Interviewer: A tryptophan stands out on one helix of this target, a response regulator receiver protein from Verrucomicrobiota. Here are the sequences, numbered sequentially rather than by an antibody scheme.

Target: MSAVLAQIYIIDDEASVCTAYARLIRSAKMHPQMFASVEDFLRSEFTDENACVISDIQMPGISGIELPALLLKAGHKLPVIFVTAHDTPEARELAQTAGGAAYFRKPVDSQALLDAIEWSLRGQRHS

Starting nanobody: QVQLQESGGGLVQAGGSLRLSCAASGNLSSFFLMGWYRQAPGKEREFVAAINSPGRSNYADSVKGRFTISRDNAKNTVYLQMNSLKPEDTAVYYCASIDNGYWGQGTQVTVSS

Structure prediction before any mutation:
Amino acid sequence: MSAVLAQIYIIDDEASVCTAYARLIRSAKMHPQMFASVEDFLRSEFTDENACVISDIQMPGISGIELPALLLKAGHKLPVIFVTAHDTPEARELAQTAGGAAYFRKPVDSQALLDAIEWSLRGQRHS
Amino acid sequence: QVQLQESGGGLVQAGGSLRLSCAASGNLSSFFLMGWYRQAPGKEREFVAAINSPGRSNYADSVKGRFTISRDNAKNTVYLQMNSLKPEDTAVYYCASIDNGYWGQGTQVTVSS
């Protein structure tokens, strides 16, 4: 029986940001997958098991803040960690109301991001 | 500058209870994911529990069912209620703002048999 690596879905329209997060996630022995938009992610084959999403908030098209509700409507229970270059009290309130797992201002501290991912995955293992 | 200040530690008999508090001060711009870690003498620091601002909490297996984390967003304060304490819970307990990487100074919890 093979071990299944945690699946970490990265959504950001800036390719260099996706690449940086992917390198960090691989170094922590998890499997990253990168998407340029919420739409592209939602069209993909993704799992609810041992998985979480890291999403930029401000992107062309669907905002990352809408992602938890869209996932719920589609019958998915994936934790979503928000990241943003534009940190305001309003953005934090939106993230809280959307039910985000965590919220980061860019640039994101590597260890803090890894800790938030691990915390998010713990919630899945219980349910 | 953000400062995290723990309180509520002390000496307690096995089976007893303690409640830890962690108050954030300074310009804490993020308290989205806050929690507790602990470190026993000669051991590595380990995760205990964390709670995010929507109110979802997760726990280490060793404390599940005995410890409860909660938060008061208006006061930027996180609480750890520790029930059914065991000698193996003896450690320095550190509050952390996980999403910002800030740590408190720690508070000693000692559980005697």

How do they meet?

Designer: The structures and binding changes here all come from prediction, with nothing measured in the lab. That tryptophan, the target's W119, is surrounded by the binder's L33, F47 and much of CDR2. The binder's F32 lies against the target stretch from A95 to Y103, while CDR3 reaches F104 and D115.

Interviewer: What does the substitution N58A do in the binder's CDR2?

Designer: Predicted affinity increases. The asparagine hydrogen-bonds to the backbone of the target's W119. Alanine gives that up but still rests against W119 and R122, which suggests that a close fit matters more here than the bond. This variant becomes the current lead.

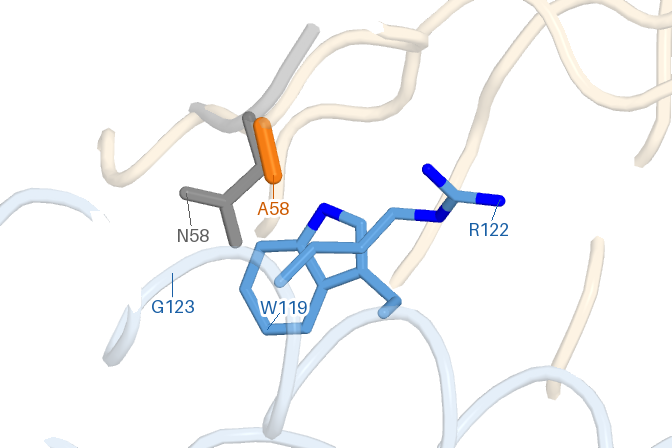
N58A, with the old side chain in gray, the new one in orange, and the target's W119, R122 and G123 in blue. These views use one predicted model apiece and draw its polar contacts as dashes; a bond that most other predictions lack is treated as absent in the text.

Interviewer: And Y59P, next door?

Designer: Predicted affinity holds steady, so the lead stays. Tyrosine only grazes the target's R122, whereas proline meets H126. The binder's I98 gains contact with A112, but its A58 loses W119, and these shifts may cancel.

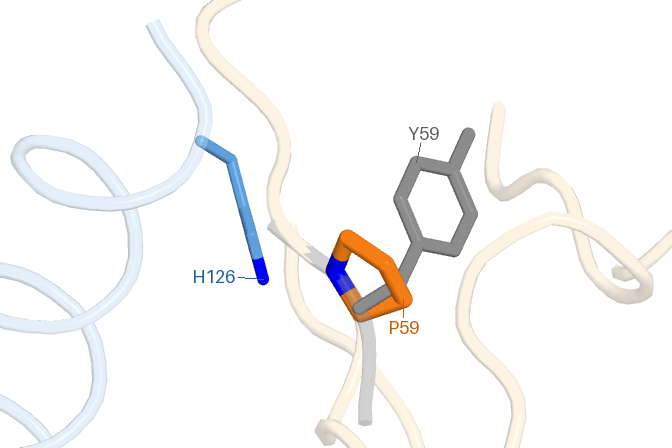
Y59P beside the target's H126.

Interviewer: What about F32L in CDR1?

Designer: That brings a large decrease in predicted affinity. Phenylalanine lies across the target's A95, Q96 and G100 through Y103. With leucine, the nanobody adopts a different pose, and this position meets E39, L42 and R43 instead. The broad, flat ring probably anchors the binder in a way that a smaller, branched chain cannot, so F32 stays.

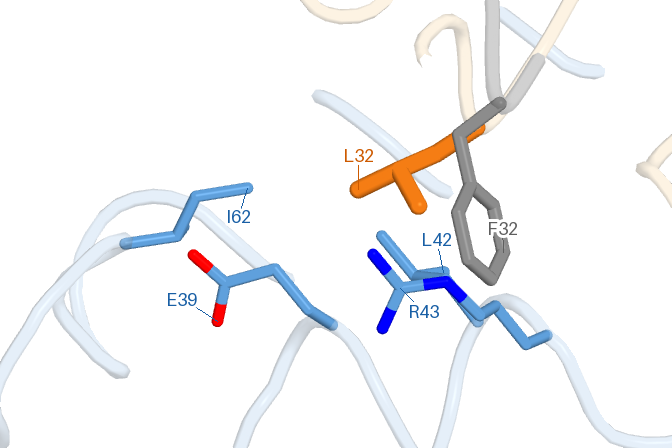
F32L, with the old binder laid onto the new pose near the target's E39, L42, R43 and I62.

Interviewer: How does L28I fare in the same loop?

Designer: Predicted affinity is essentially unchanged, and leucine remains. Both isomers merely brush the target's R92, so moving the branch point probably has little to act on.

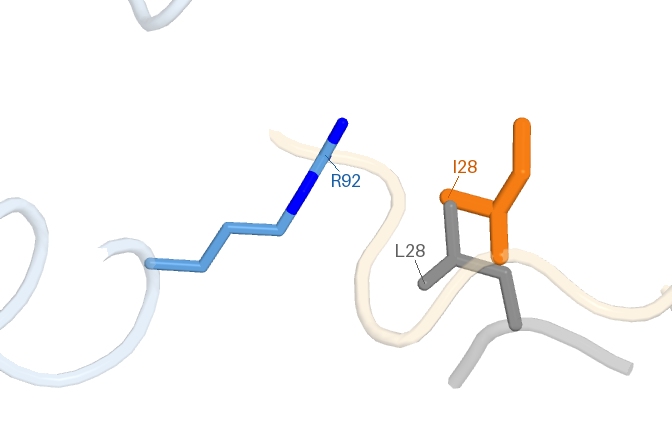
L28I near the target's R92.

Interviewer: And P54N in CDR2?

Designer: Predicted affinity increases, making this the current lead. Proline sits against the target's Q96 and G99 but cannot donate a hydrogen bond. Asparagine bonds to the Q96 backbone, and the binder's S53 gains a backbone hydrogen bond with Q96 too. Both the new donor and a freer loop could contribute.

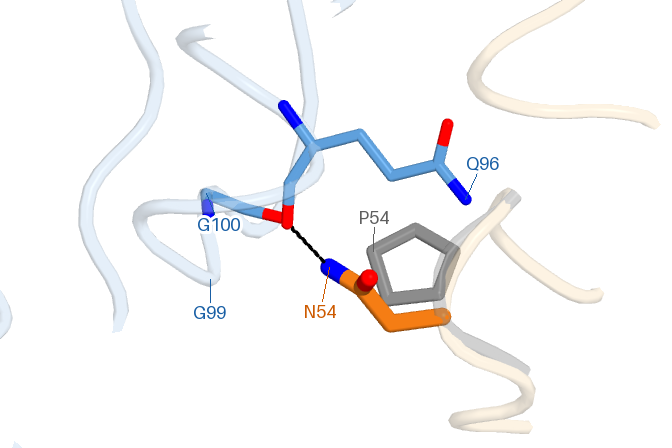
P54N with the target's Q96, G99 and G100.

Interviewer: What happens when S53V in CDR2 is paired with N100D in CDR3?

Designer: Together they increase predicted affinity, and both carry forward. Valine keeps serine's contact with the target's Q96, though the backbone hydrogen bond goes. Aspartate turns a hydrogen bond to the target's positively charged R92 into a salt bridge, while the binder's D99 loses its own bridge to R92. Neither substitution appears alone, so the credit cannot be divided.

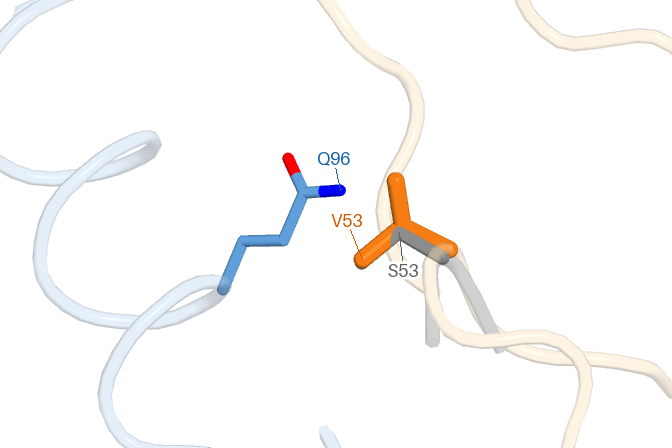
S53V against the target's Q96.

Interviewer: What about R56L in CDR2?

Designer: There is no real change in predicted affinity, so arginine stays. It contacts the target's W119 and S120 and hydrogen-bonds to the S120 backbone. Leucine keeps only the W119 contact, suggesting that the bond and the charge are dispensable.

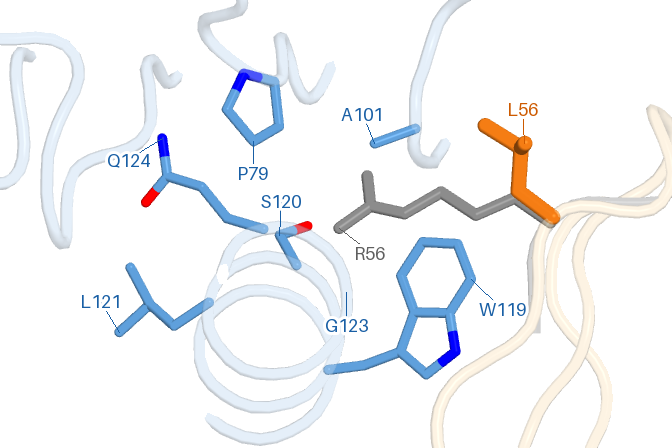
R56L among target residues including P79, W119 and S120.

Interviewer: Suppose we return to position 58 with A58M?

Designer: Predicted affinity decreases sharply, and the lead keeps alanine. That small side chain fits against the target's W119 and R122, but with methionine the model finds no reliable arrangement for the complex. A long chain probably lacks room here.

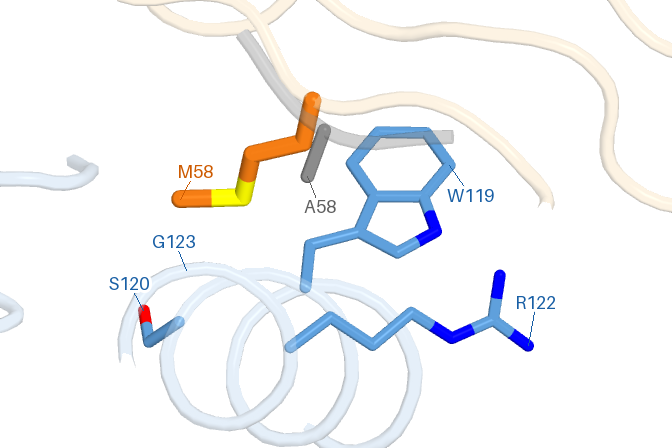
A58M with the target's W119, S120, R122 and G123.

Interviewer: And R56P with I98V in CDR3?

Designer: The pair causes a large decrease in predicted affinity and is dropped. Proline still meets the target's W119 but loses S120, much as leucine does without penalty. Valine, like isoleucine, makes only glancing contacts, with A112 and A116 instead of F104, A112 and D115. These contacts don't explain the loss. Proline may strain the loop, but valine could also be responsible.

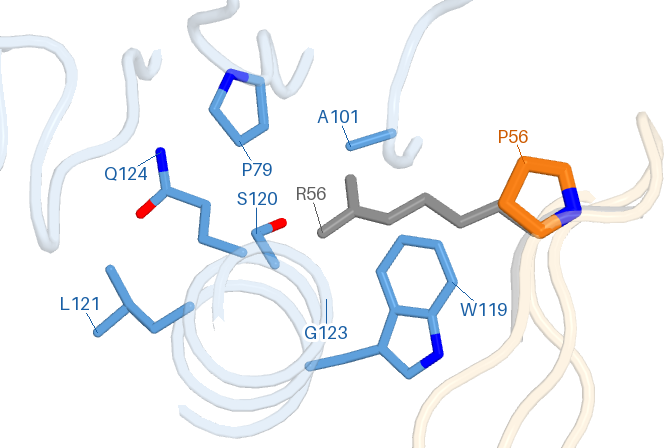
R56P near target residues including W119 and S120.

Interviewer: Does Y59R in CDR2 make a difference?

Designer: Predicted affinity stays level, and the lead stands. Arginine, like tyrosine, hardly reaches the target's R122. Elsewhere, the binder's I98 settles against A112 and its D99 regains a salt bridge to R92, without evident benefit.

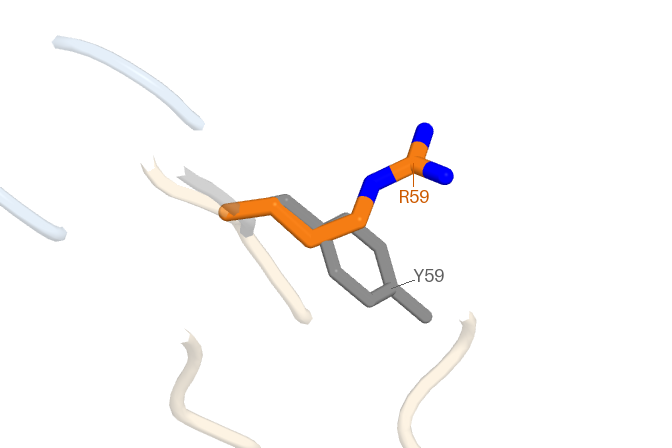
Y59R, with no target residue close enough to be drawn.

Interviewer: What about S30A in CDR1 together with Y59F?

Designer: Predicted affinity is again about the same, and neither is kept. Serine and alanine both just skim the target's R92. Phenylalanine grazes R122, as tyrosine does, and also H126. Each substitution removes a hydroxyl that seems to do little at the interface.

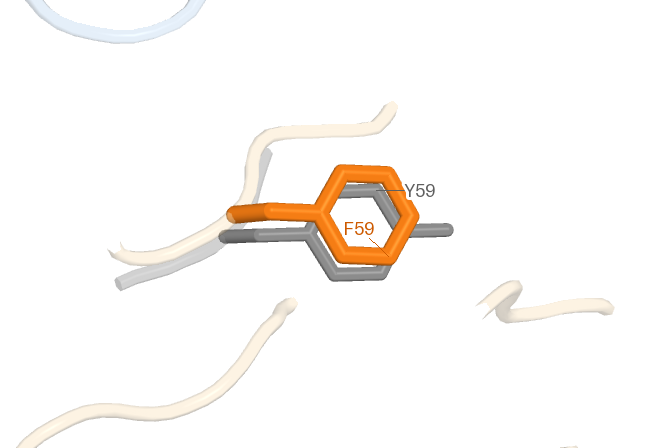
Y59F, with no target residue near enough to show.

Interviewer: And R56F with S57P, both in CDR2?

Designer: They leave predicted affinity where it is, so the lead is unchanged. Phenylalanine loses arginine's hold on the target's S120 and only brushes W119. Proline touches W119 as lightly as serine does, adding a faint contact with G123. Position 56 again looks able to do without arginine.

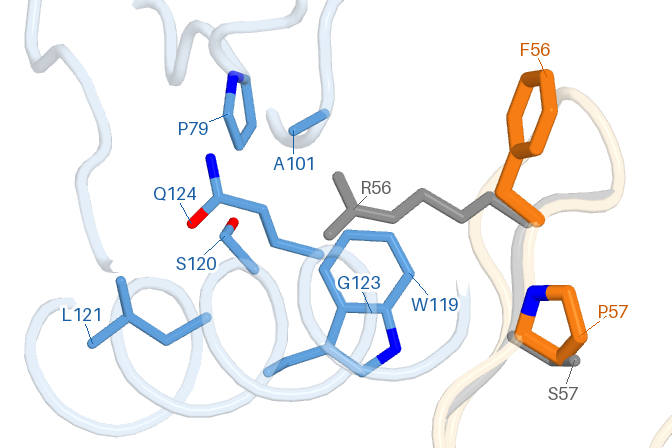
R56F and S57P near target residues including W119, S120 and G123.

Interviewer: How about lengthening the CDR3 acid with D100E?

Designer: Predicted affinity barely moves, and aspartate stays. Glutamate keeps the salt bridge to the target's R92 and adds one to R105, while the binder's D99 also pairs with R92. However, glutamate comes close to the target's negatively charged D87, and that repulsion may offset the gains.

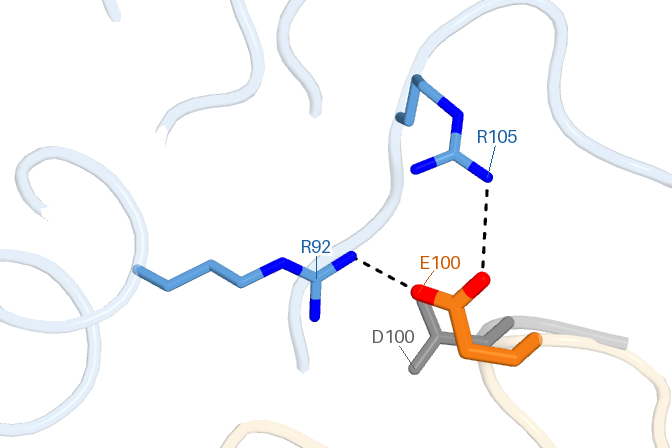
D100E with the target's R92 and R105.

Interviewer: What do A58V in CDR2 and I98L in CDR3 do together?

Designer: Predicted affinity decreases, so both are left behind. Valine adds the target's G123 to alanine's contacts, and leucine leans on D115 in place of isoleucine's light touches. Meanwhile, the binder's Y37 loses its hydrogen bond to D115, and its D99 leaves F104 and takes over the R92 salt bridge from D100. Crowding at 58 would fit the methionine result, but either substitution could be the cause.

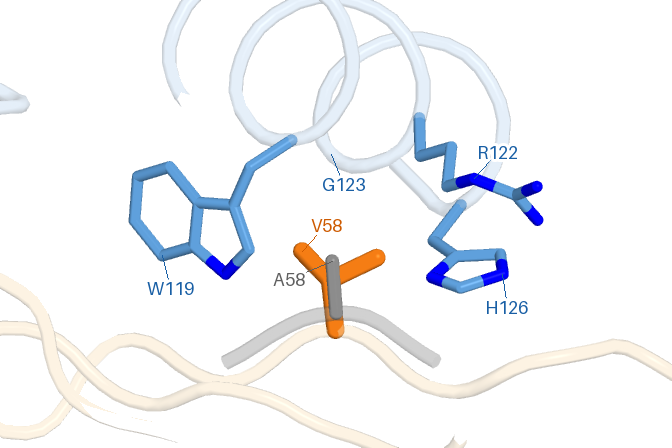
A58V with the target's W119, R122, G123 and H126.

Interviewer: And I51W in CDR2?

Designer: The decrease in predicted affinity is large, and isoleucine stays. Both residues scarcely touch the target's W119, so the contacts offer no explanation. This position usually faces the nanobody's core, where tryptophan's bulk might distort the loop.

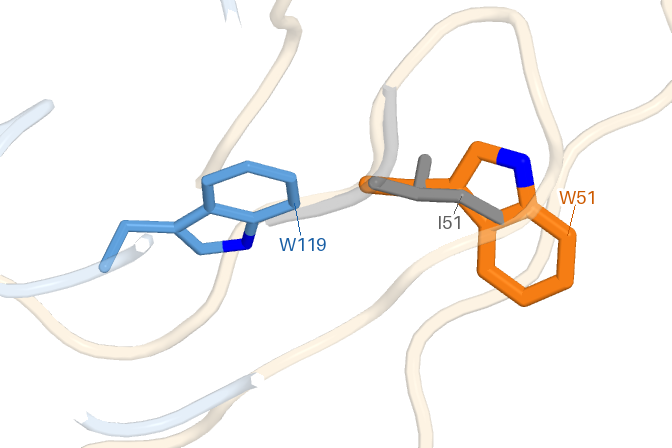
I51W near the target's W119.

Interviewer: What about its neighbour, N52Y?

Designer: Predicted affinity decreases steeply, so the lead keeps asparagine. Its amide hydrogen-bonds to the backbone of the target's G100 and A101 while lying against W119. With tyrosine, no dependable pose emerges. The ring is probably too large and cannot reproduce those bonds.

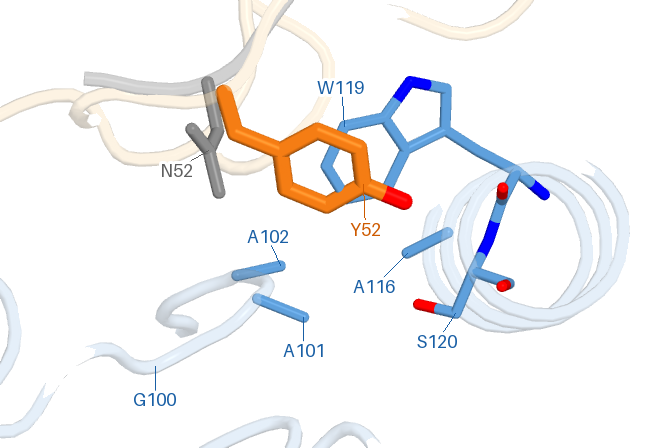
N52Y laid onto the earlier design's pose, near target residues including G100, A101 and W119.

Interviewer: And S30I in CDR1?

Designer: Predicted affinity increases, and this becomes the current lead. Serine only skims the target's R92, whereas isoleucine nestles against R92 and E93, with a backbone hydrogen bond to R92. The binder's S29 also gains contact with P89, and its D99 bonds to the Y103 backbone. Charged side chains have nonpolar stems, which isoleucine probably covers better than serine or alanine can.

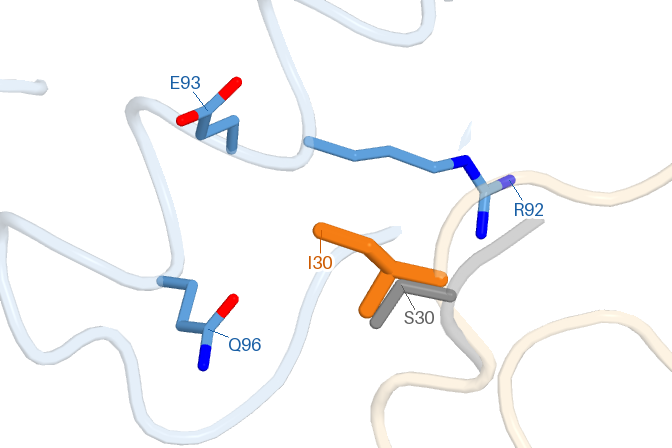
S30I with the target's R92, E93 and Q96.

Interviewer: Which design comes out best overall?

Designer: That one, carrying S30I, S53V, P54N, N58A and N100D. Its predicted affinity is far higher than the starting nanobody's, and the interface is modelled with confidence.

Final sequence: QVQLQESGGGLVQAGGSLRLSCAASGNLSIFFLMGWYRQAPGKEREFVAAINVNGRSAYADSVKGRFTISRDNAKNTVYLQMNSLKPEDTAVYYCASIDDGYWGQGTQVTVSS

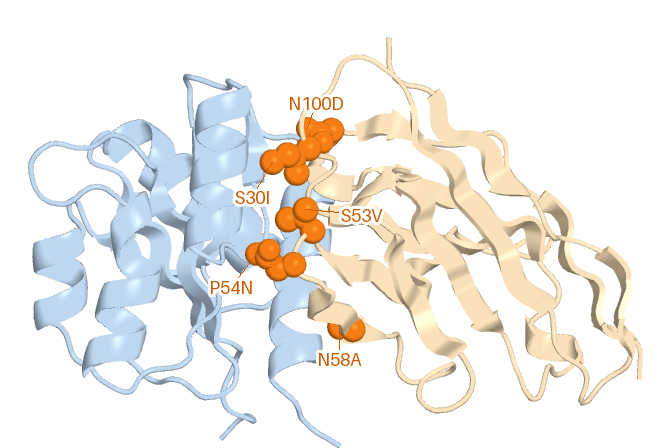
The whole final complex, with the target in pale blue, the binder in pale orange, and side chains that differ from the start as orange spheres.

Interviewer: So what does this target want from a binder?

Designer: The predictions favor enclosing the target's W119 with the binder's L33, F47, A50 and N52, with a small alanine at 58. They favor phenylalanine at 32 across the A95 to Y103 stretch, and asparagines at 52 and 54 to bond with the target's backbone. Near the target's R92, isoleucine suits position 30, and an acid suits 100, although aspartate's gain is seen only alongside V53.

Binder position 59 tolerates varied side chains, and 56 accepts leucine. The predictions argue against leucine at 32 and bulky replacements at 51, 52 or 58, and against the pairs R56P with I98V and A58V with I98L.